Biochemist: The target is a rhodanese domain-containing protein from Candida: MTKIYSFSDLRFISRKTLKNWIQNGLSPSGKFLVIDVRDSDYIGGHIKNSINLPSNTFYDFLPNLYKKLYDDNIKVVVFHCMLSQSRGPSATLKFLRGIEEINQLEIKEHANNIDVFVLKGGFSKWQQDYGLDKSLTDNYNEEIWKFGME

The starting minibinder is: MSLEEQVFKSMEESMEIFSPEKVEEFVQAVEGLVGEKSAKNLRRMIRKAQAEKNPLKRRILYAEAIDKLLAIIKTDEKAEKILSILEKLRQ

The two are predicted to dock like this:
């Protein structure tokens, strides 16, 4: 039956939970992928092993994303933006709503069984706690997170 | 490009060129859409971003302000009103 997703259907995970998955190399459900949808603000670092799919072109890239998740046997996807208050949740909703439009049955069935989350707090909160930890954050530039007189 | 993405781009472009006076006009114009407390917070965030001389740091601060605004204006109707206000003030 066709499912109609709304923002209230979105599931969130904490940065502590995602940190544990990165440290263990797996989620409880298996392989996971973090998708960072920041646009021009994709600067100053990113979560370990995450990929950037900018929100302004995210919809166009969705078919490629579904295939990647199938090919790599990814069981969990975590979306985020800078704050995870708008662009991250919107991309997550586009992902969930787009599953019904997948033409290849095996890719569609895989996508339907993926656990989909938004990372609460986005990269802004992540870098505050984990930016300096190279096992958790790639390419961190501490200086650009020091605003004002610092 | 969705209205959310259009607002993000338009805000980013506008905040880079708006004088403090134009920012105040913008905040006052959107207060009816976002409420007094949110408008006050938006003003604070934009002013902080405008004071930042490093363009990369400023981009981060603008993104935070814009994401907060987008989280509040969750309808296409409000997004269209924001775009209209920005266009008027850029002229």
């Amino acid at each position: 039956m066709t499912k109609i997703y709304s923002f209230s259907d979105l599931r969130f995970i904490s940065r502590k939970t995602l940190k544990n998955w990165i440290q263990n190399g797996l989620s409880p459900s298996g392989k996971f992928l973090v998708i960072d949808v920041r646009d021009s603000d994709y600067i100053g670092g990113h979560i370990k092993n995450s990929i950037n799919l900018p929100s302004n072109t995210f919809y166009d890239f969705l078919p490629n994303l579904y295939k990647k998740l199938y090919d790599d046997n990814i069981k969990v996807v975590v979306f985020h933006c800078m704050l995870s208050q708008s662009r991250g949740p919107s991309a997550t909703l586009k992902f969930l709503r787009g599953i019904e439009e997948i033409n290849q049955l095996e890719i569609k069935e895989h996508a339907n069984n993926i656990d989909v989350f938004v990372l609460k707090g986005g990269f802004s909160k992540w870098q505050q706690d984990y930016g300096l930890d190279k096992s958790l954050t790639d390419n961190y530039n501490e200086e650009i997170w020091k605003f004002g007189m610092e | 490009m969705s209205l959310e993405e259009q607002v993000f781009k338009s805000m980013e472009e506008s905040m880079e060129i708006f004088s403090p006076e134009k920012v105040e006009e913008f905040v006052q114009a959107v207060e009816g859409l976002v409420g007094e407390k949110s408008a006050k917070n938006l003003r604070r965030m934009i002013r902080k971003a405008q004071a930042e001389k490093n363009p990369l740091k400023r981009r981060i601060l603008y993104a935070e302000a814009i994401d907060k605004l987008l989280a509040i204006i969750k309808t296409d109707e409000k997004a269209e009103k924001i775009l209209s206000i920005l266009e008027k003030l850029r002229q």

All structures and outcomes here are computed predictions, untested by experiment.

The first candidate is L56Y, where the binder's helix 4 rests against target I43. Does predicted binding drop?

Structural biologist: Yes, it drops. Tyrosine reaches target I43 and I144, but binder E4 stops packing against target R87. The larger ring may shift how the binder sits.

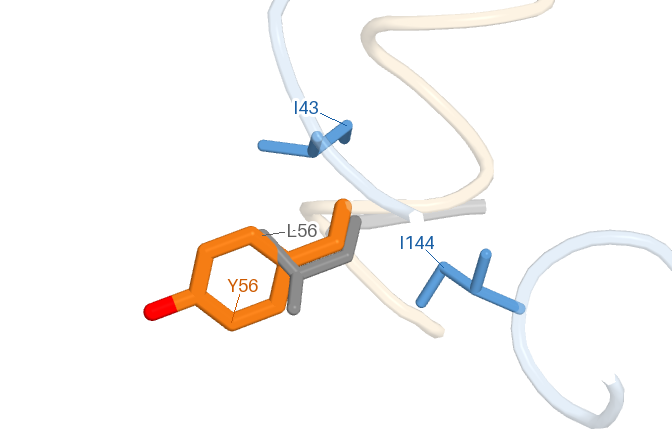
L56Y beside target I43 and I144, with the old side chain gray, the new one orange and target residues blue. These views use one predicted model apiece and draw its polar contacts as dashes; the description keeps to bonds found in a majority of the models.

Biochemist: Binder K57 forms a salt bridge with target E143, hydrogen-bonds to the E143 and K146 backbones, and touches I144, K146 and F147. What consequence does K57E have?

Structural biologist: Predicted binding becomes far weaker, and no reliable pose emerges. Glutamate would probably repel target E143, and it cannot donate those hydrogen bonds.

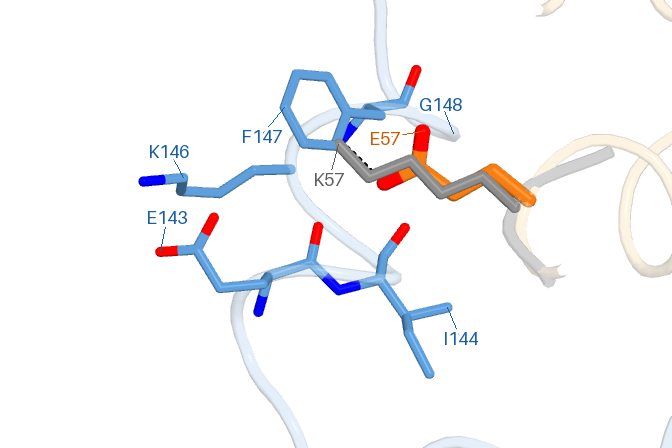
K57E with target E143, I144, K146 and F147.

Biochemist: Binder K9, in helix 1, has no steady target contact. Does K9N damage binding?

Structural biologist: It does; modelled binding suffers. Asparagine finds no steady partner either, and binder L56 gains contact with target I144. The contacts don't explain the decline.

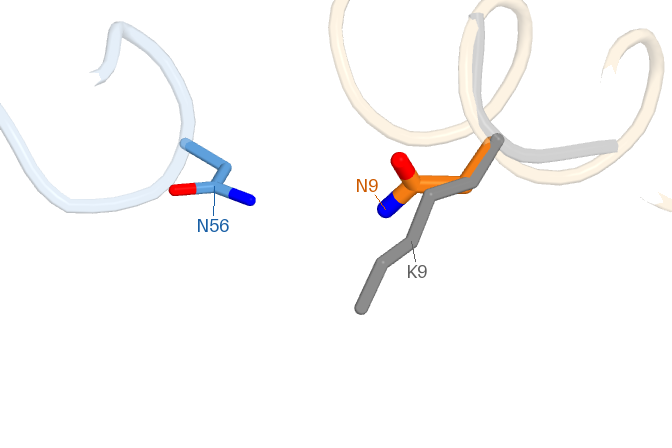
K9N with target N56.

Biochemist: Binder A71, in helix 4, lies against target Q85. How do you rate A71Y?

Structural biologist: Harmful, by prediction. Tyrosine still meets Q85, while binder L56 gains target I144 and binder R59 loses target I43. The added bulk may nudge the helix.

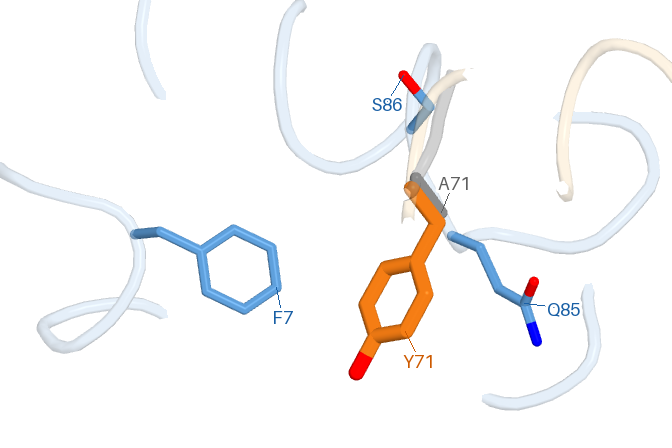
A71Y with target F7, Q85 and S86.

Biochemist: Binder I46, in helix 3, makes no consistent contact with the target. Can I46L be regarded as beneficial?

Structural biologist: Yes, predicted binding improves, and I46L enters the parent sequence. Leucine also stays off the target, so the contacts offer no explanation; perhaps it suits the binder's internal packing.

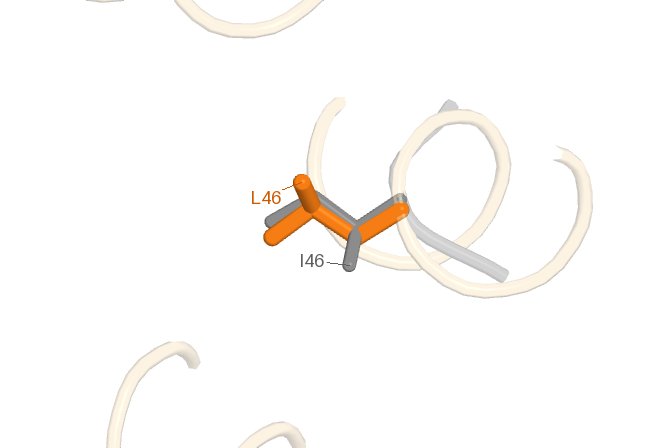
I46L, with no target residue near enough to draw.

Biochemist: Binder E5 touches target S55 and N56 and pairs with K94. Binder K57 now lies against target I144, K146 and F147, bonding to the K146 backbone. Judge E5D+K57R: does binding drop?

Structural biologist: No, it is predicted to climb, and both mutations join the parent sequence. R57 keeps that packing, bonds to the target E143 backbone and forms salt bridges with E143 and E150. D5 hydrogen-bonds to target S55, but loses K94 and sits near the like-charged D39. Binder M1 also meets target N56. Arginine's broad charged group plausibly suits the acidic patch, though neither mutation can be credited alone.

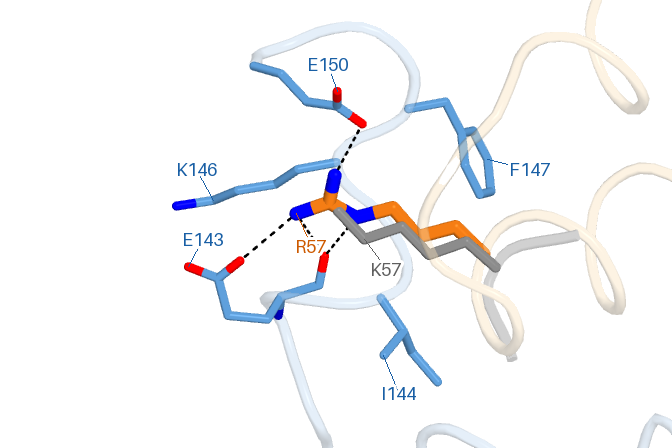
K57R with target E143, I144, K146, F147 and E150.

Biochemist: Binder I60 nestles among target I43, M82, I144, W145 and F147, and binder A63 touches target D41. Assess whether I60N+A63K damages binding.

Structural biologist: It does; predicted binding suffers badly, with no dependable placement for the binder. Asparagine probably fits the hydrophobic pocket poorly, and lysine may crowd the interface, but their effects can't be separated.

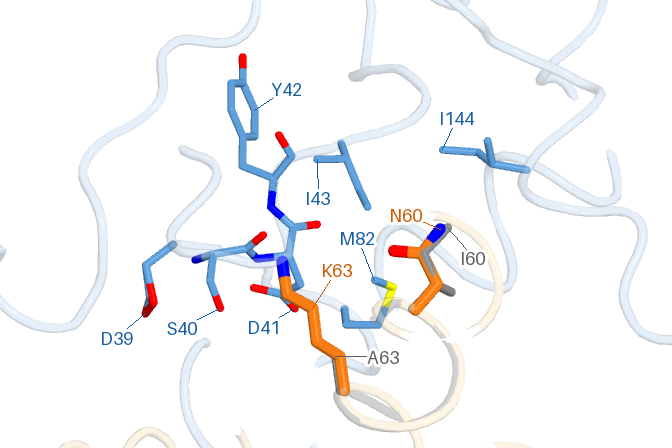
I60N+A63K laid onto the parent's pose, with target D41, I43, M82 and I144.

Biochemist: Binder K53, in a loop, has no steady target partner, while R57 bridges target E143 and E150. Rate K53L+R57L.

Structural biologist: Very harmful, according to the prediction, which settles on no clear pose. Leucine cannot form those salt bridges, a likely cause given K57E, although K53L may contribute.

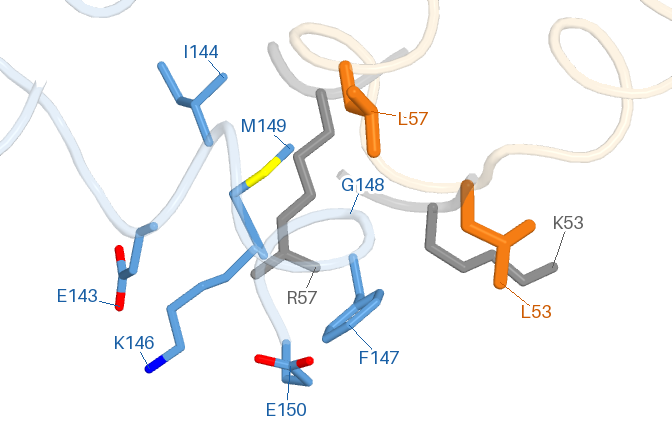
K53L+R57L with target E143, I144, F147 and E150.

Biochemist: Binder K48, in helix 3, grazes target F147, and binder A71 meets target Q85. Can K48R+A71E count as beneficial?

Structural biologist: No, it is predicted to be strongly detrimental. Both new residues keep those contacts, but binder K68 no longer packs against target Q85. Glutamate might draw that lysine away, though the arginine could matter too.

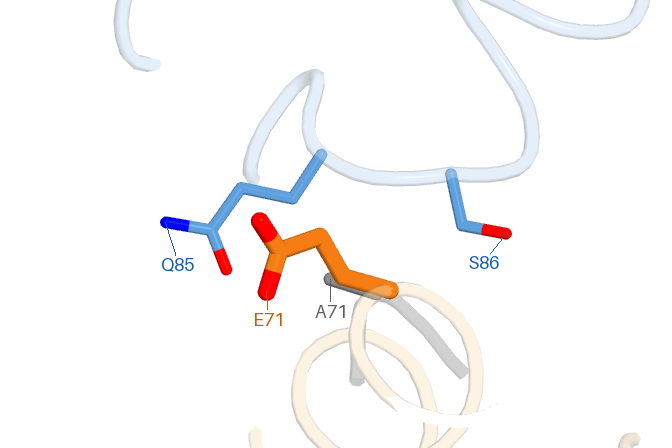
A71E with target Q85 and S86.

Biochemist: R57V+L61K changes the arginine that pairs with target E143 and E150, and a helix 4 leucine resting on target F147. Does binding drop?

Structural biologist: Yes, computed binding drops steeply. Valine still touches target I144 and F147 but forms no salt bridges, and lysine only brushes F147 and G148. Binder I60 also loses target F147, and binder K68 loses target Q85. Lost charge pairing and looser hydrophobic packing may both contribute.

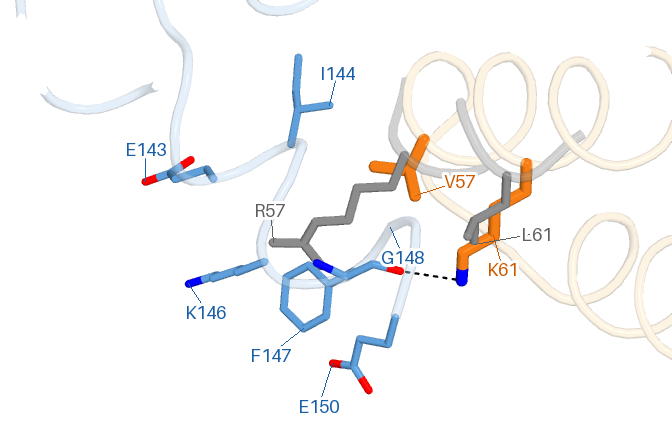
R57V+L61K with target E143, I144, F147, G148 and E150.

Biochemist: What does I60E do on its own, replacing the isoleucine amid target I43, M82, I144, W145 and F147?

Structural biologist: Expected binding becomes far weaker, and the binder's position is uncertain. Burying a charge among nonpolar side chains is costly, so this pocket probably needs a hydrophobic occupant, which also fits the candidate carrying I60N.

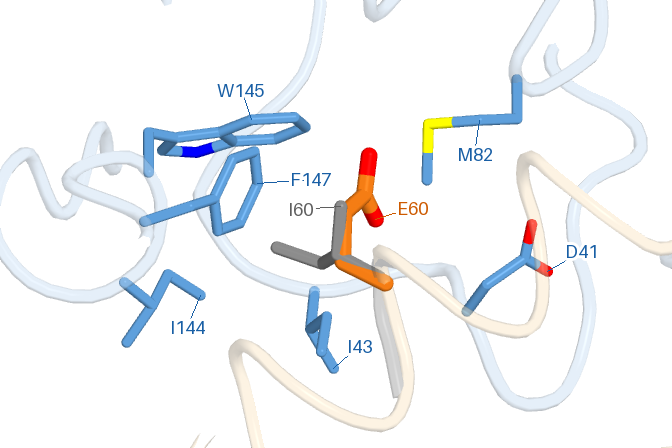
I60E laid onto the parent's pose, with target I43, M82, I144, W145 and F147.

Biochemist: In helix 1, binder E4 hydrogen-bonds to target S86 and S90 and lies against R87, while binder E12 bonds to target S40. Does E4T+E12H damage binding?

Structural biologist: It does; modelled binding suffers greatly. Threonine scarcely reaches target S86, and histidine only skims S40. The missing hydrogen bonds to the serines are the likely cause, with each mutation's share unknown.

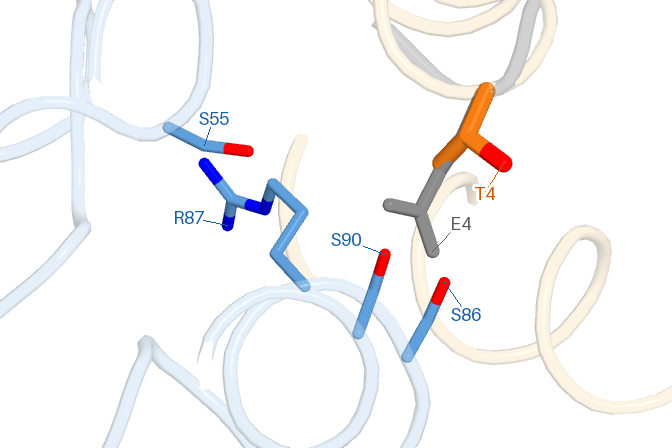
E4T with target S55, S86, R87 and S90.

Biochemist: Binder F8 leans on target R87, and binder A71 on target Q85. How would you rate F8P+A71Y?

Structural biologist: Most likely very harmful, as predicted, with no trustworthy pose. Proline removes the aromatic ring and may distort helix 1. However, A71Y is unfavorable by itself in an earlier parent sequence, so proline can't take all the blame.

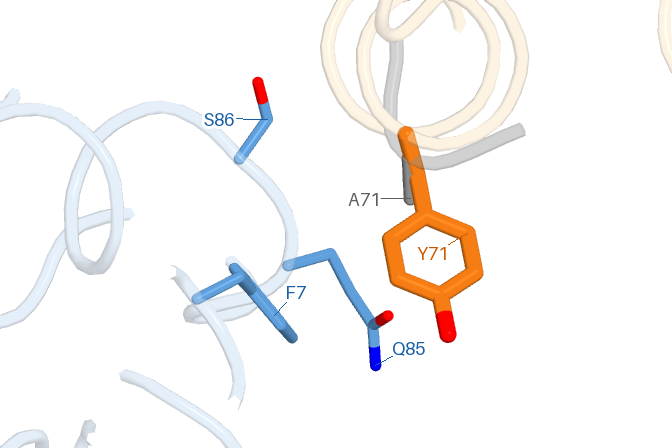
A71Y with target F7, Q85 and S86.

Biochemist: E4V+A71K replaces the glutamate bonded to target S86 and S90, and the alanine beside target Q85. Can it be considered beneficial?

Structural biologist: No, the predicted effect is severely detrimental. Valine makes only glancing contact with target R87 and S90. Binder K71 keeps target Q85, but K68 loses it. Binder D5 gains a salt bridge with target K94, and binder D67 and L70 pick up target S86. Those gains apparently can't offset the lost glutamate bonds, the bulkier residue at 71, or both.

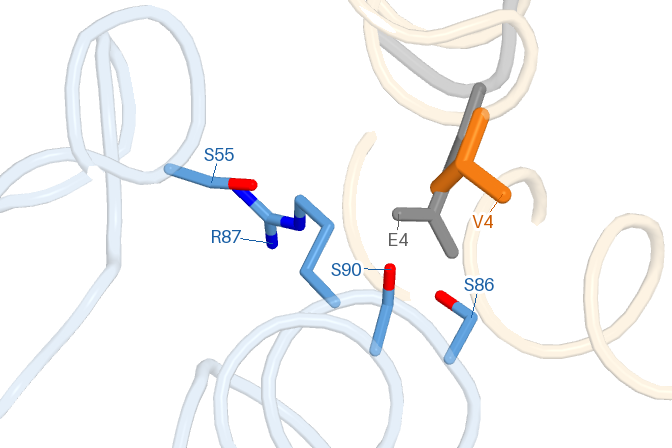
E4V with target S55, S86, R87 and S90.

Biochemist: Judge F8Q, which swaps the ring lying on target R87 for an amide. Does binding drop?

Structural biologist: Yes, predicted binding drops sharply, leaving no convincing pose. Glutamine is generally comfortable in helices, so the ring itself seems to matter, perhaps through a cation–π interaction with the arginine.

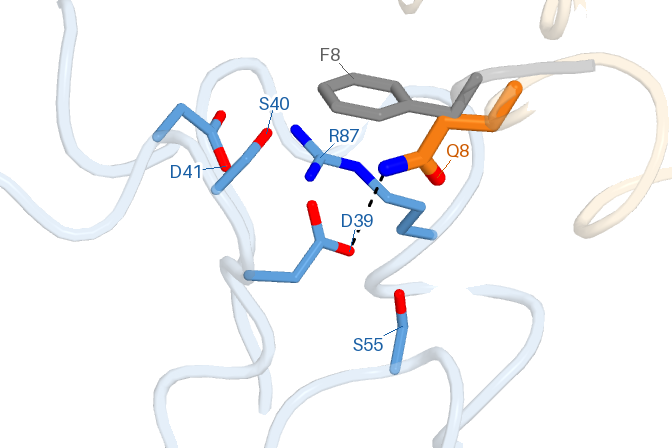
F8Q with target D39, S40, D41, S55 and R87.

Biochemist: Which candidate is best overall?

Structural biologist: The one carrying E5D+I46L+K57R, predicted to bind far better than the start, with a confidently modelled interface: MSLEDQVFKSMEESMEIFSPEKVEEFVQAVEGLVGEKSAKNLRRMLRKAQAEKNPLRRRILYAEAIDKLLAIIKTDEKAEKILSILEKLRQ

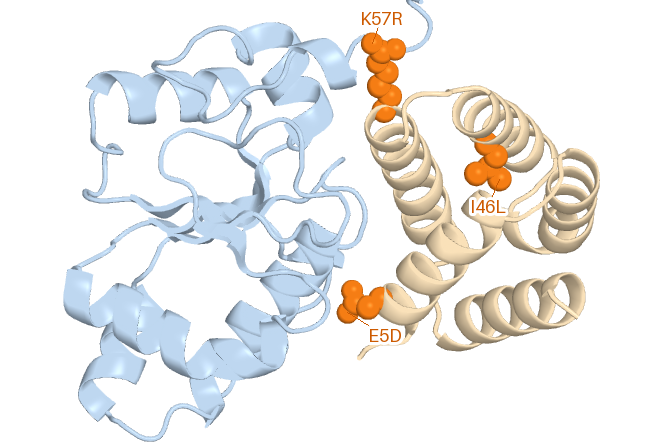
The final complex, with the target pale blue, the binder pale orange and the E5D, I46L and K57R side chains as orange spheres.

Biochemist: What does this target want from a binder?

Structural biologist: On binder helix 4, the predictions favor hydrophobic I60 in the pocket of target I43, M82, I144, W145 and F147, flanked by the binder's leucines at 56 and 61. They favor a long, positive side chain at 57, with arginine reaching target E143 and E150 in the best candidate. Small A71 appears to suit target Q85, though only tyrosine is tested there alone.

On binder helix 1, they favor aromatic F8 against target R87. Paired mutations also suggest keeping binder E4 and E12 for the target's serines. Binder D5 comes forward only together with R57, and L46 helps without touching the target.

They argue against charge or polarity at binder position 60, acidic or aliphatic residues at 57, tyrosine at 56, larger residues at 71, short branched ones at 4, and losing the ring at 8.